# Antibody Fv design against the TNT 1-94 Pol polyprotein

The target was a sequence from the retrovirus-related Pol polyprotein of transposon TNT 1-94, from rosids.

Target sequence: MKKKYQGTTRAKRQQLQLLRSEFETLRMKSGELVTDYFSQTMAIVNKMRIHDNKTEDVTIVEKILRSMTPKFNFVVCSIGKSNDIDELSIDELQSSLLIHEHKINKQGK

Starting Fv, numbered sequentially along each chain: VH: EVQLVQSGAEVKKPGESLKISCKGSGYSITIGSIGWVRQMPGKGLEWMGFILPKYSVINYAPSFQGQVTISADKSISTAYLQWSSLKASDTAMYYCARITAPGDVPFIDSWGQGTLVTVSS VL: DIQMTQSPSSLSASVGDRVTITCRASQSVNDDLAWYQQKPGKAPKLLIYAADNLESGVPSRFSGSGSGTDFTLTISSLQPEDFATYYCQQSLISPLTFGQGTKVEIK

All structures and outcomes were computed, and none was confirmed by experiment.

## The surfaces around target F74, C77 and K103

The first candidate was light-chain N30H + L96Y. It was predicted to hurt binding, so the starting design remained the incumbent. Light-chain N30 had only grazed target K103 and Q107, whereas histidine lay against K103 and hydrogen-bonded to its backbone. Light-chain Y96 kept leucine's contact with target F74 and added a bond to that residue's backbone. These added contacts did not explain the loss.

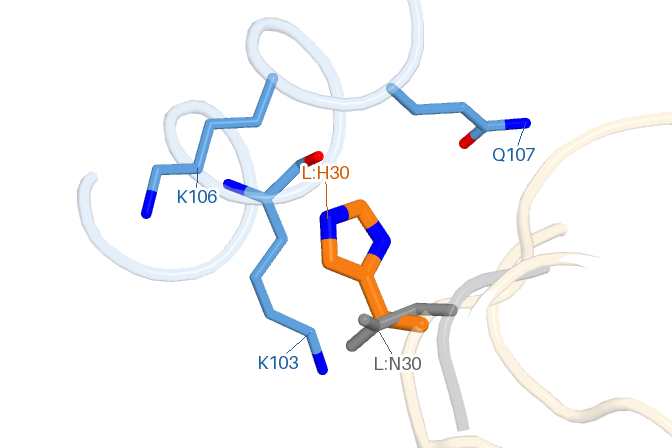
Light-chain N30H near target K103, K106 and Q107, with the old side chain gray, the new one orange and target residues blue. The close-ups each come from a single predicted structure, whose polar contacts are dashed; the text follows the consensus of the predictions, so the two can differ.

When heavy-chain L52K + D104E was applied, modelled binding stayed about the same, and the pair was not kept. Heavy-chain L52 had made little contact, while lysine reached the backbone of target V76, C77 and I79. Heavy-chain E104 retained a hydrogen bond to target K103 through its own backbone. The cost of stripping water from lysine may have offset its new bonds.

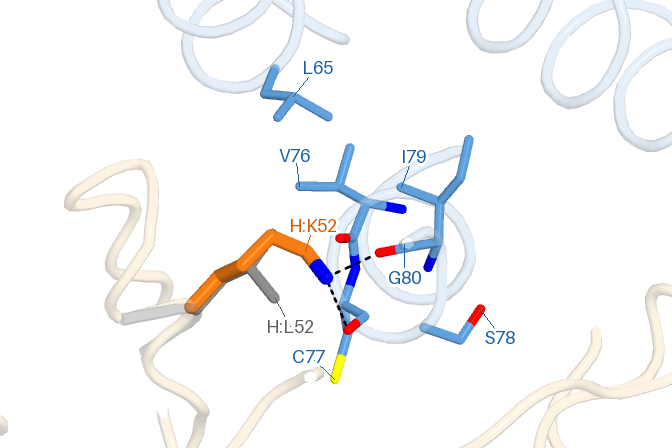
Heavy-chain L52K beside target L65, V76, C77 and I79.

For the modelled complex, heavy-chain F50Y was a roughly affinity-neutral change, and the incumbent stood. Phenylalanine had rested on target V76 and C77. Tyrosine instead met target N73 and F74 and hydrogen-bonded to the N73 backbone, apparently exchanging one set of contacts for another of similar value.

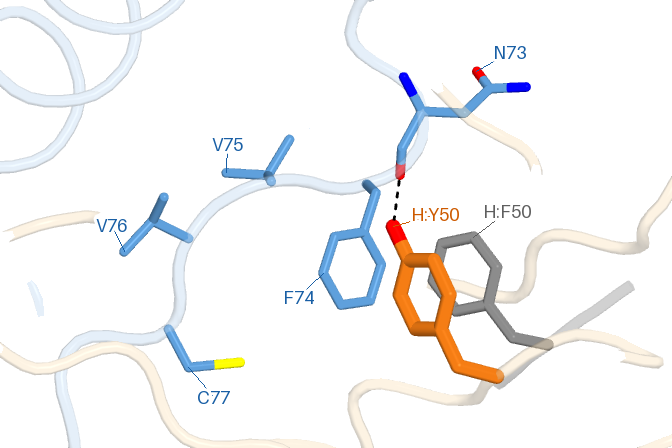
Heavy-chain F50Y against the target stretch from N73 to C77.

## The CDR-H1 and CDR-L1 loops

Next came heavy-chain I31V. It made little difference to predicted binding and was set aside. Isoleucine had brushed K81, S82 and D84 in a target loop, and the shorter valine settled against N83. Both side chains are branched and nonpolar, which may be why they served about equally.

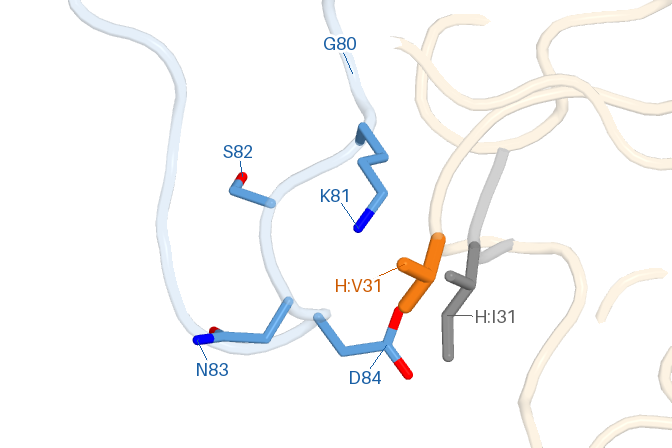
Heavy-chain I31V beside target K81, S82, N83 and D84.

With light-chain S28Q + N30T applied, binding was expected to persist essentially unchanged, and neither change was adopted. Light-chain S28 had hydrogen-bonded to target Q107, whereas glutamine simply leaned on it. Light-chain T30, like the asparagine before it, made only glancing contact with target K103. These polar replacements seemed to offer nothing extra.

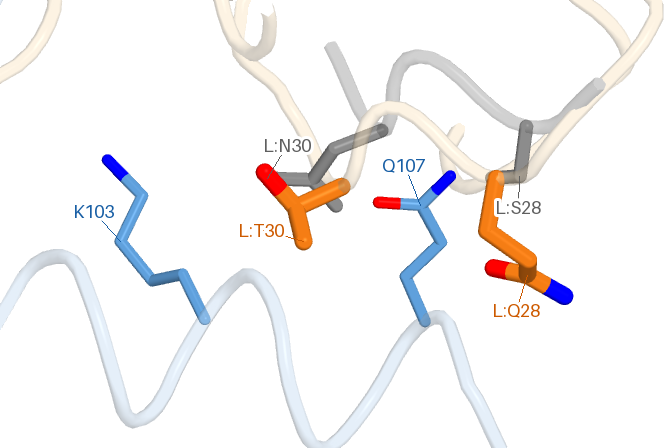
Light-chain S28Q + N30T near target K103 and Q107.

The light-chain N30S variant was about neutral for computed affinity, leaving the incumbent in place. Serine sat against target K103, which asparagine had scarcely reached, and elsewhere heavy-chain K54 formed a salt bridge with target E87. Serine probably buried too little surface to matter.

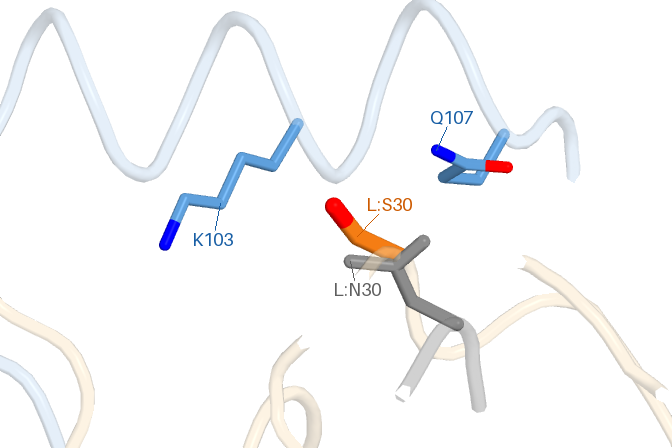
Light-chain N30S alongside target K103 and Q107.

The next change was heavy-chain S33R. It was predicted to hurt binding severely and was dropped. Serine had fitted against target C77 and hydrogen-bonded to its backbone. With arginine, the complex could not be placed reliably, so no new contacts could be read. A plausible inference was that this close approach left no room for a long, charged side chain.

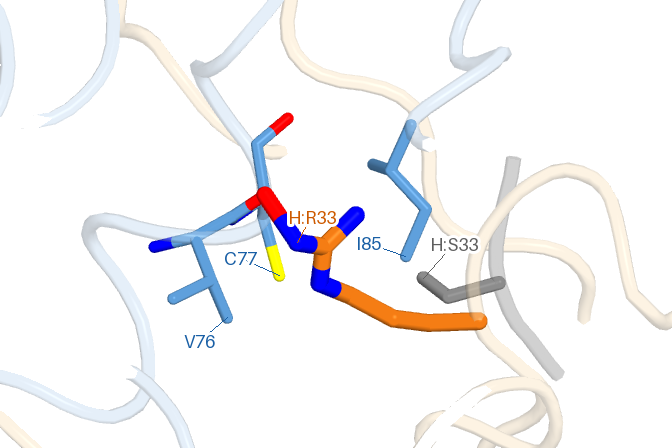
Heavy-chain S33R with target V76, C77 and I85.

## CDR-H2 and CDR-H3

When heavy-chain L52R + N59Y was applied, predicted binding strengthened, and this candidate became the incumbent. Unlike the loosely engaged leucine, heavy-chain R52 pressed on target C77, bonded to the V76 and I79 backbones and formed a salt bridge with D86. Heavy-chain I31 and G32 also gained contacts with that target loop. Heavy-chain Y59 lost asparagine's hydrogen bond to target N73 but still lay against it. Either the charge pairing or the broader aromatic surface could have supplied the gain.

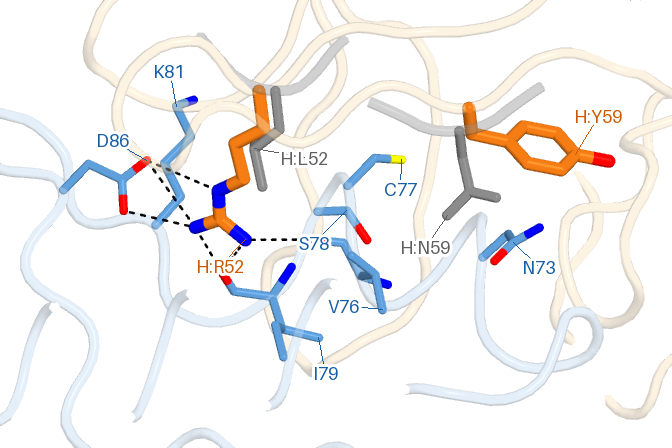
Heavy-chain L52R + N59Y among target N73, V76, C77, I79 and D86.

Heavy-chain S56Q + T100E was an affinity-reducing pair in the prediction and was discarded. The backbone of heavy-chain S56 had hydrogen-bonded to target R66, which glutamine hardly touched. Heavy-chain T100 had skimmed target S78, and glutamate found no stable partner. The recently gained contacts with target D84 and D86 also disappeared, perhaps outweighing new light-chain bonds to target Q107 and N73.

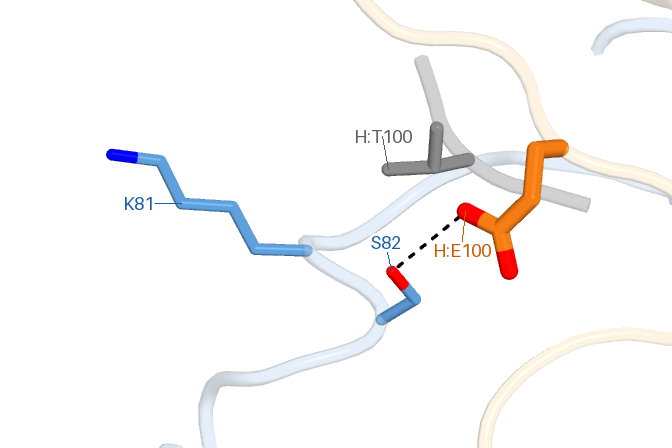
Heavy-chain T100E near target K81 and S82.

Then came heavy-chain R52N + P106A. It was predicted to help binding and became the incumbent, with heavy-chain Y59 carried along. Heavy-chain N52 gave up arginine's salt bridge and hydrogen bonds and rested on target V76. Heavy-chain A106 kept proline's contact with target F74 but not S78. Meanwhile, heavy-chain F50 reached target F74, heavy-chain Y55 reached target V76, and heavy-chain T30 bonded to target D84. The smaller residues may have let their aromatic neighbours seat better, though neither change was tested alone.

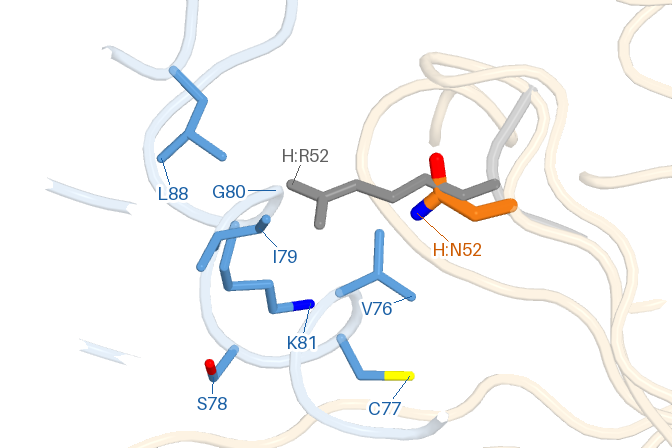
Heavy-chain R52N beside target V76, C77, I79 and L88.

## CDR-L3 and the edge near target D84

With light-chain L92Y + L96G applied, binding was expected to weaken sharply, and the incumbent stayed. Light-chain L92 had lain across target K103 and I104, with its backbone bonded to H100, while light-chain L96 had touched target F74. The candidate gave no dependable binding arrangement. Crowding by tyrosine, a cavity left by glycine, or both could have been responsible.

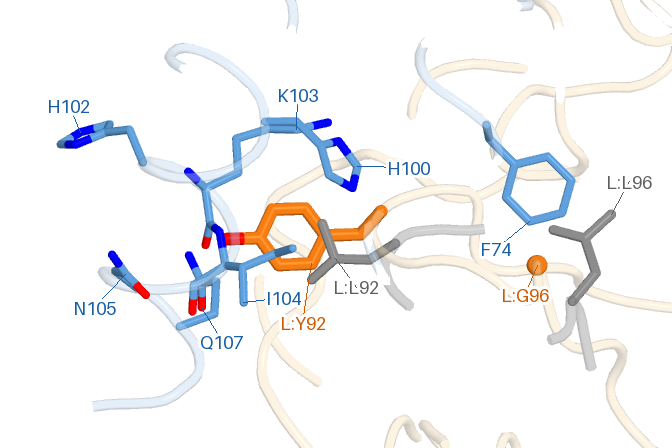
Light-chain L92Y + L96G laid onto the earlier design's pose, near target F74, H100, K103 and I104.

In the computed complex, heavy-chain I31S was close to affinity-neutral and was not retained. Isoleucine had rested on target D84, whereas serine only grazed K81, and the bond from heavy-chain T30 to target D84 was lost. This suggested that those contacts with D84 contributed little.

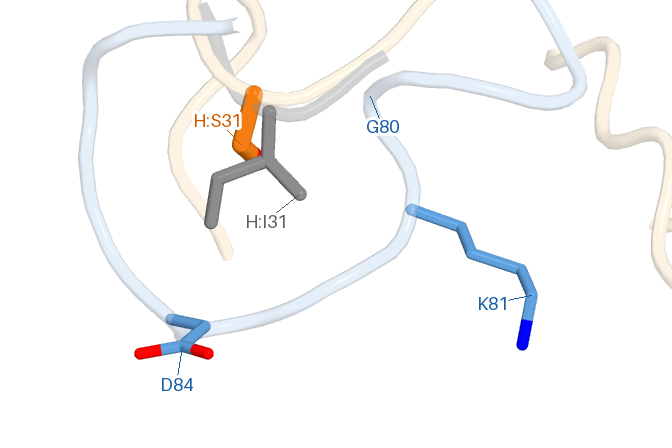
Heavy-chain I31S beside target G80, K81 and D84.

The following candidate was heavy-chain S28R + light-chain L92R. It hurt predicted binding badly and was rejected. Heavy-chain R28 turned serine's faint contact with target D84 into a salt bridge. Light-chain R92 bonded to the backbone of target I104 but lost leucine's packing there and on K103, and heavy-chain D104 lost contacts with target I99 and K103. A positive charge beside target K103 may have been unfavorable, although the pairing left the cause uncertain.

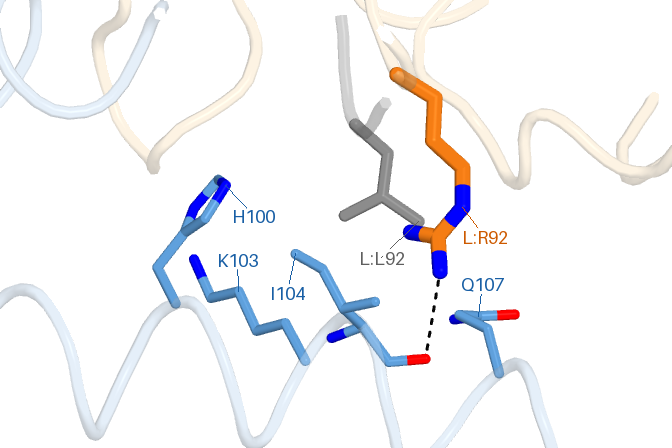
Light-chain L92R among target H100, K103, I104 and Q107.

When light-chain L96W was applied alone, modelled binding weakened greatly, so leucine stayed. Tryptophan still met target F74 and extended to C77. However, heavy-chain W47 came off target F74, and heavy-chain N52 and Y55 no longer packed against target V76, despite new hydrogen bonds nearby. The large ring probably disturbed the fit of the heavy chain, and bulk might also have counted against the earlier tyrosine here.

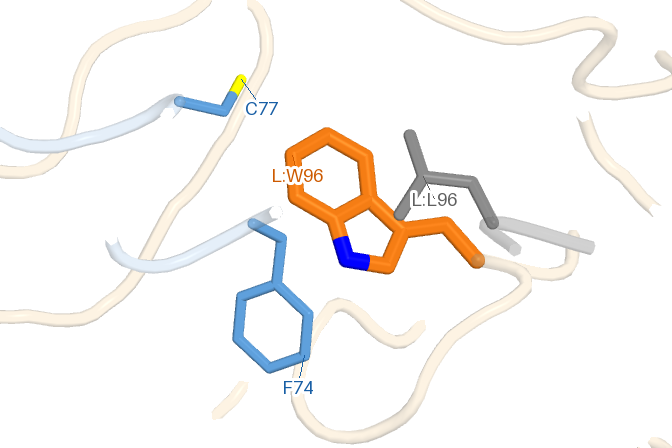
Light-chain L96W against target F74 and C77.

## The target helix bearing H100, K103 and Q107

For the modelled complex, light-chain N30I was an affinity-enhancing change, and it joined the incumbent. Asparagine had by then been touching and hydrogen-bonding to target Q107. Isoleucine gave up that bond but lay against both K103 and Q107, while light-chain S94 gained contact with target P70. Lysine and glutamine have nonpolar stems beneath their polar tips, and isoleucine likely covered these better. The gain came despite the loss of a salt bridge between heavy-chain D104 and target K103.

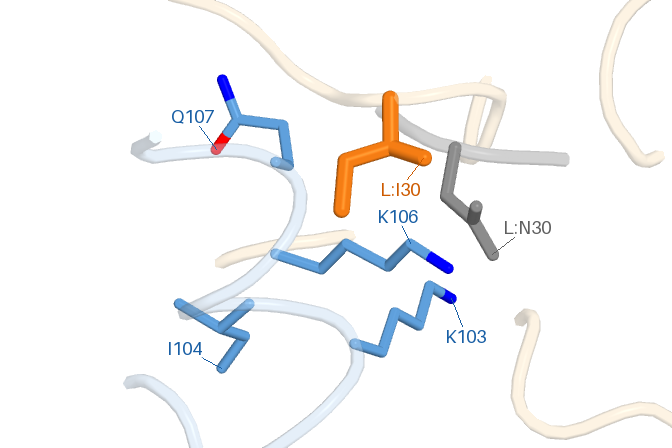
Light-chain N30I beside target K103, I104, K106 and Q107.

Next was heavy-chain A106F + light-chain I30Y. It was predicted to hurt binding greatly and was not kept. Heavy-chain F106 touched target F74 as alanine had, while light-chain Y30 retained target K103 but lost Q107. Heavy-chain F50 came off target F74, and heavy-chain N52 and Y55 lost their packing against target V76. The resemblance to light-chain L96W suggested crowding around F74, though either change could have contributed.

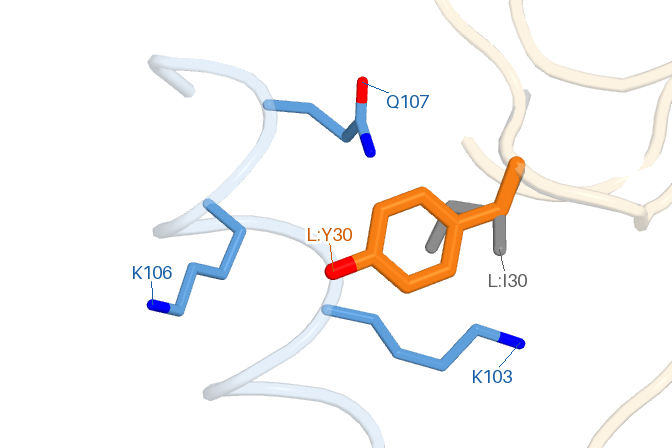
Light-chain I30Y near target K103, K106 and Q107, with the old binder laid onto the new pose.

Once heavy-chain Y59N + D104T was applied, binding was expected to weaken, and the incumbent held. Heavy-chain Y59 had rested on target N73 and bonded to the L65 backbone, whereas asparagine scarcely reached N73. Heavy-chain T104 kept the backbone bond to target K103 and bonded further to that residue, but lost aspartate's hydrogen bond and packing with H100. Heavy-chain A101 also lost its backbone bond to target C77. Losses at either changed site could have accounted for the decline.

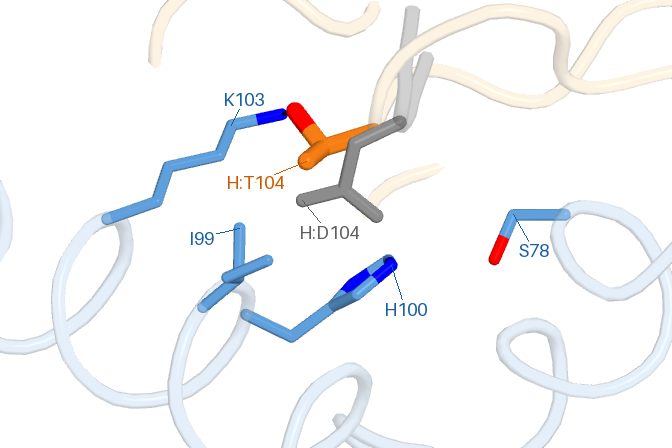
Heavy-chain D104T among target S78, I99, H100 and K103.

The heavy-chain D104Q + light-chain I30Q variant reduced computed affinity and was set aside. Heavy-chain Q104 left target H100 for I99 and the S96 backbone, while keeping its backbone bond to K103. Light-chain Q30 still touched target K103 and Q107 and added a bond to the K103 backbone. The bond between heavy-chain A101 and target C77 was again lost. The shared losses hinted that aspartate helped position CDR-H3, but replacing the nonpolar isoleucine may also have mattered.

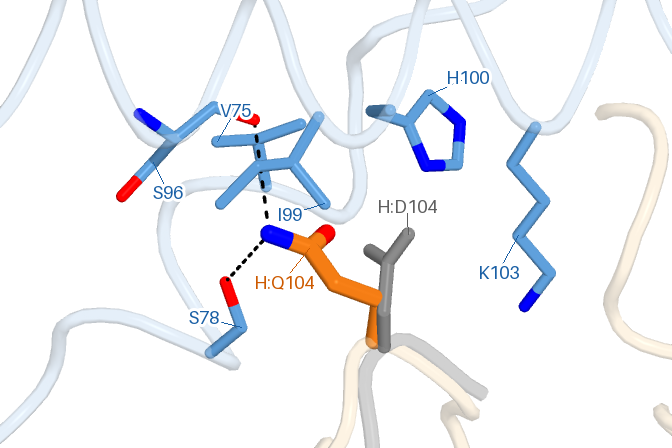
Heavy-chain D104Q near target S96, I99, H100 and K103.

## The whole interface

The best design carried heavy-chain L52N + N59Y + P106A and light-chain N30I. It was predicted to bind far better than the starting Fv, with moderate confidence in the modelled interface.

Final sequence: VH: EVQLVQSGAEVKKPGESLKISCKGSGYSITIGSIGWVRQMPGKGLEWMGFINPKYSVIYYAPSFQGQVTISADKSISTAYLQWSSLKASDTAMYYCARITAPGDVAFIDSWGQGTLVTVSS VL: DIQMTQSPSSLSASVGDRVTITCRASQSVIDDLAWYQQKPGKAPKLLIYAADNLESGVPSRFSGSGSGTDFTLTISSLQPEDFATYYCQQSLISPLTFGQGTKVEIK

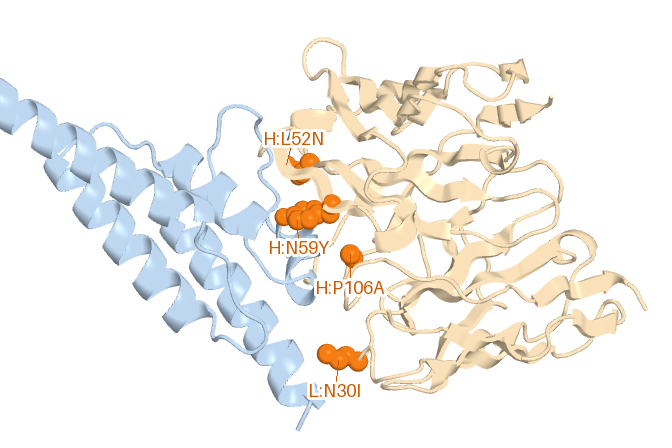
The whole final complex, with the target pale blue, the binder pale orange and side chains that differ from the start as orange spheres.

The predictions favored a close, largely nonpolar fit around target F74, V76 and C77. Aromatic heavy-chain W47, F50 and Y55 supplied it together with heavy-chain I99 and light-chain L96, and Y55 extended to target V61, L65 and L88. Compact residues suited heavy-chain positions 33 and 106, with N52 and A106 favored as a pair. Heavy-chain Y59 covered target N73, though its benefit was never isolated.

Along target K103 and Q107, the predictions favored isoleucine at light-chain 30, the only gain traced to a single change. They also supported keeping leucine at light-chain 92 and an acidic residue at heavy-chain 104, on evidence from paired changes. Heavy-chain K54 bonded to the target loop backbone and light-chain D32 paired with target K103, but neither was varied.

The predictions argued against arginine at heavy-chain 33 and tryptophan at light-chain 96, and less directly against other large rings at light-chain 96 or heavy-chain 106. Extra hydrogen bonds and salt bridges were a poor guide to predicted affinity, especially when they came at the expense of existing packing.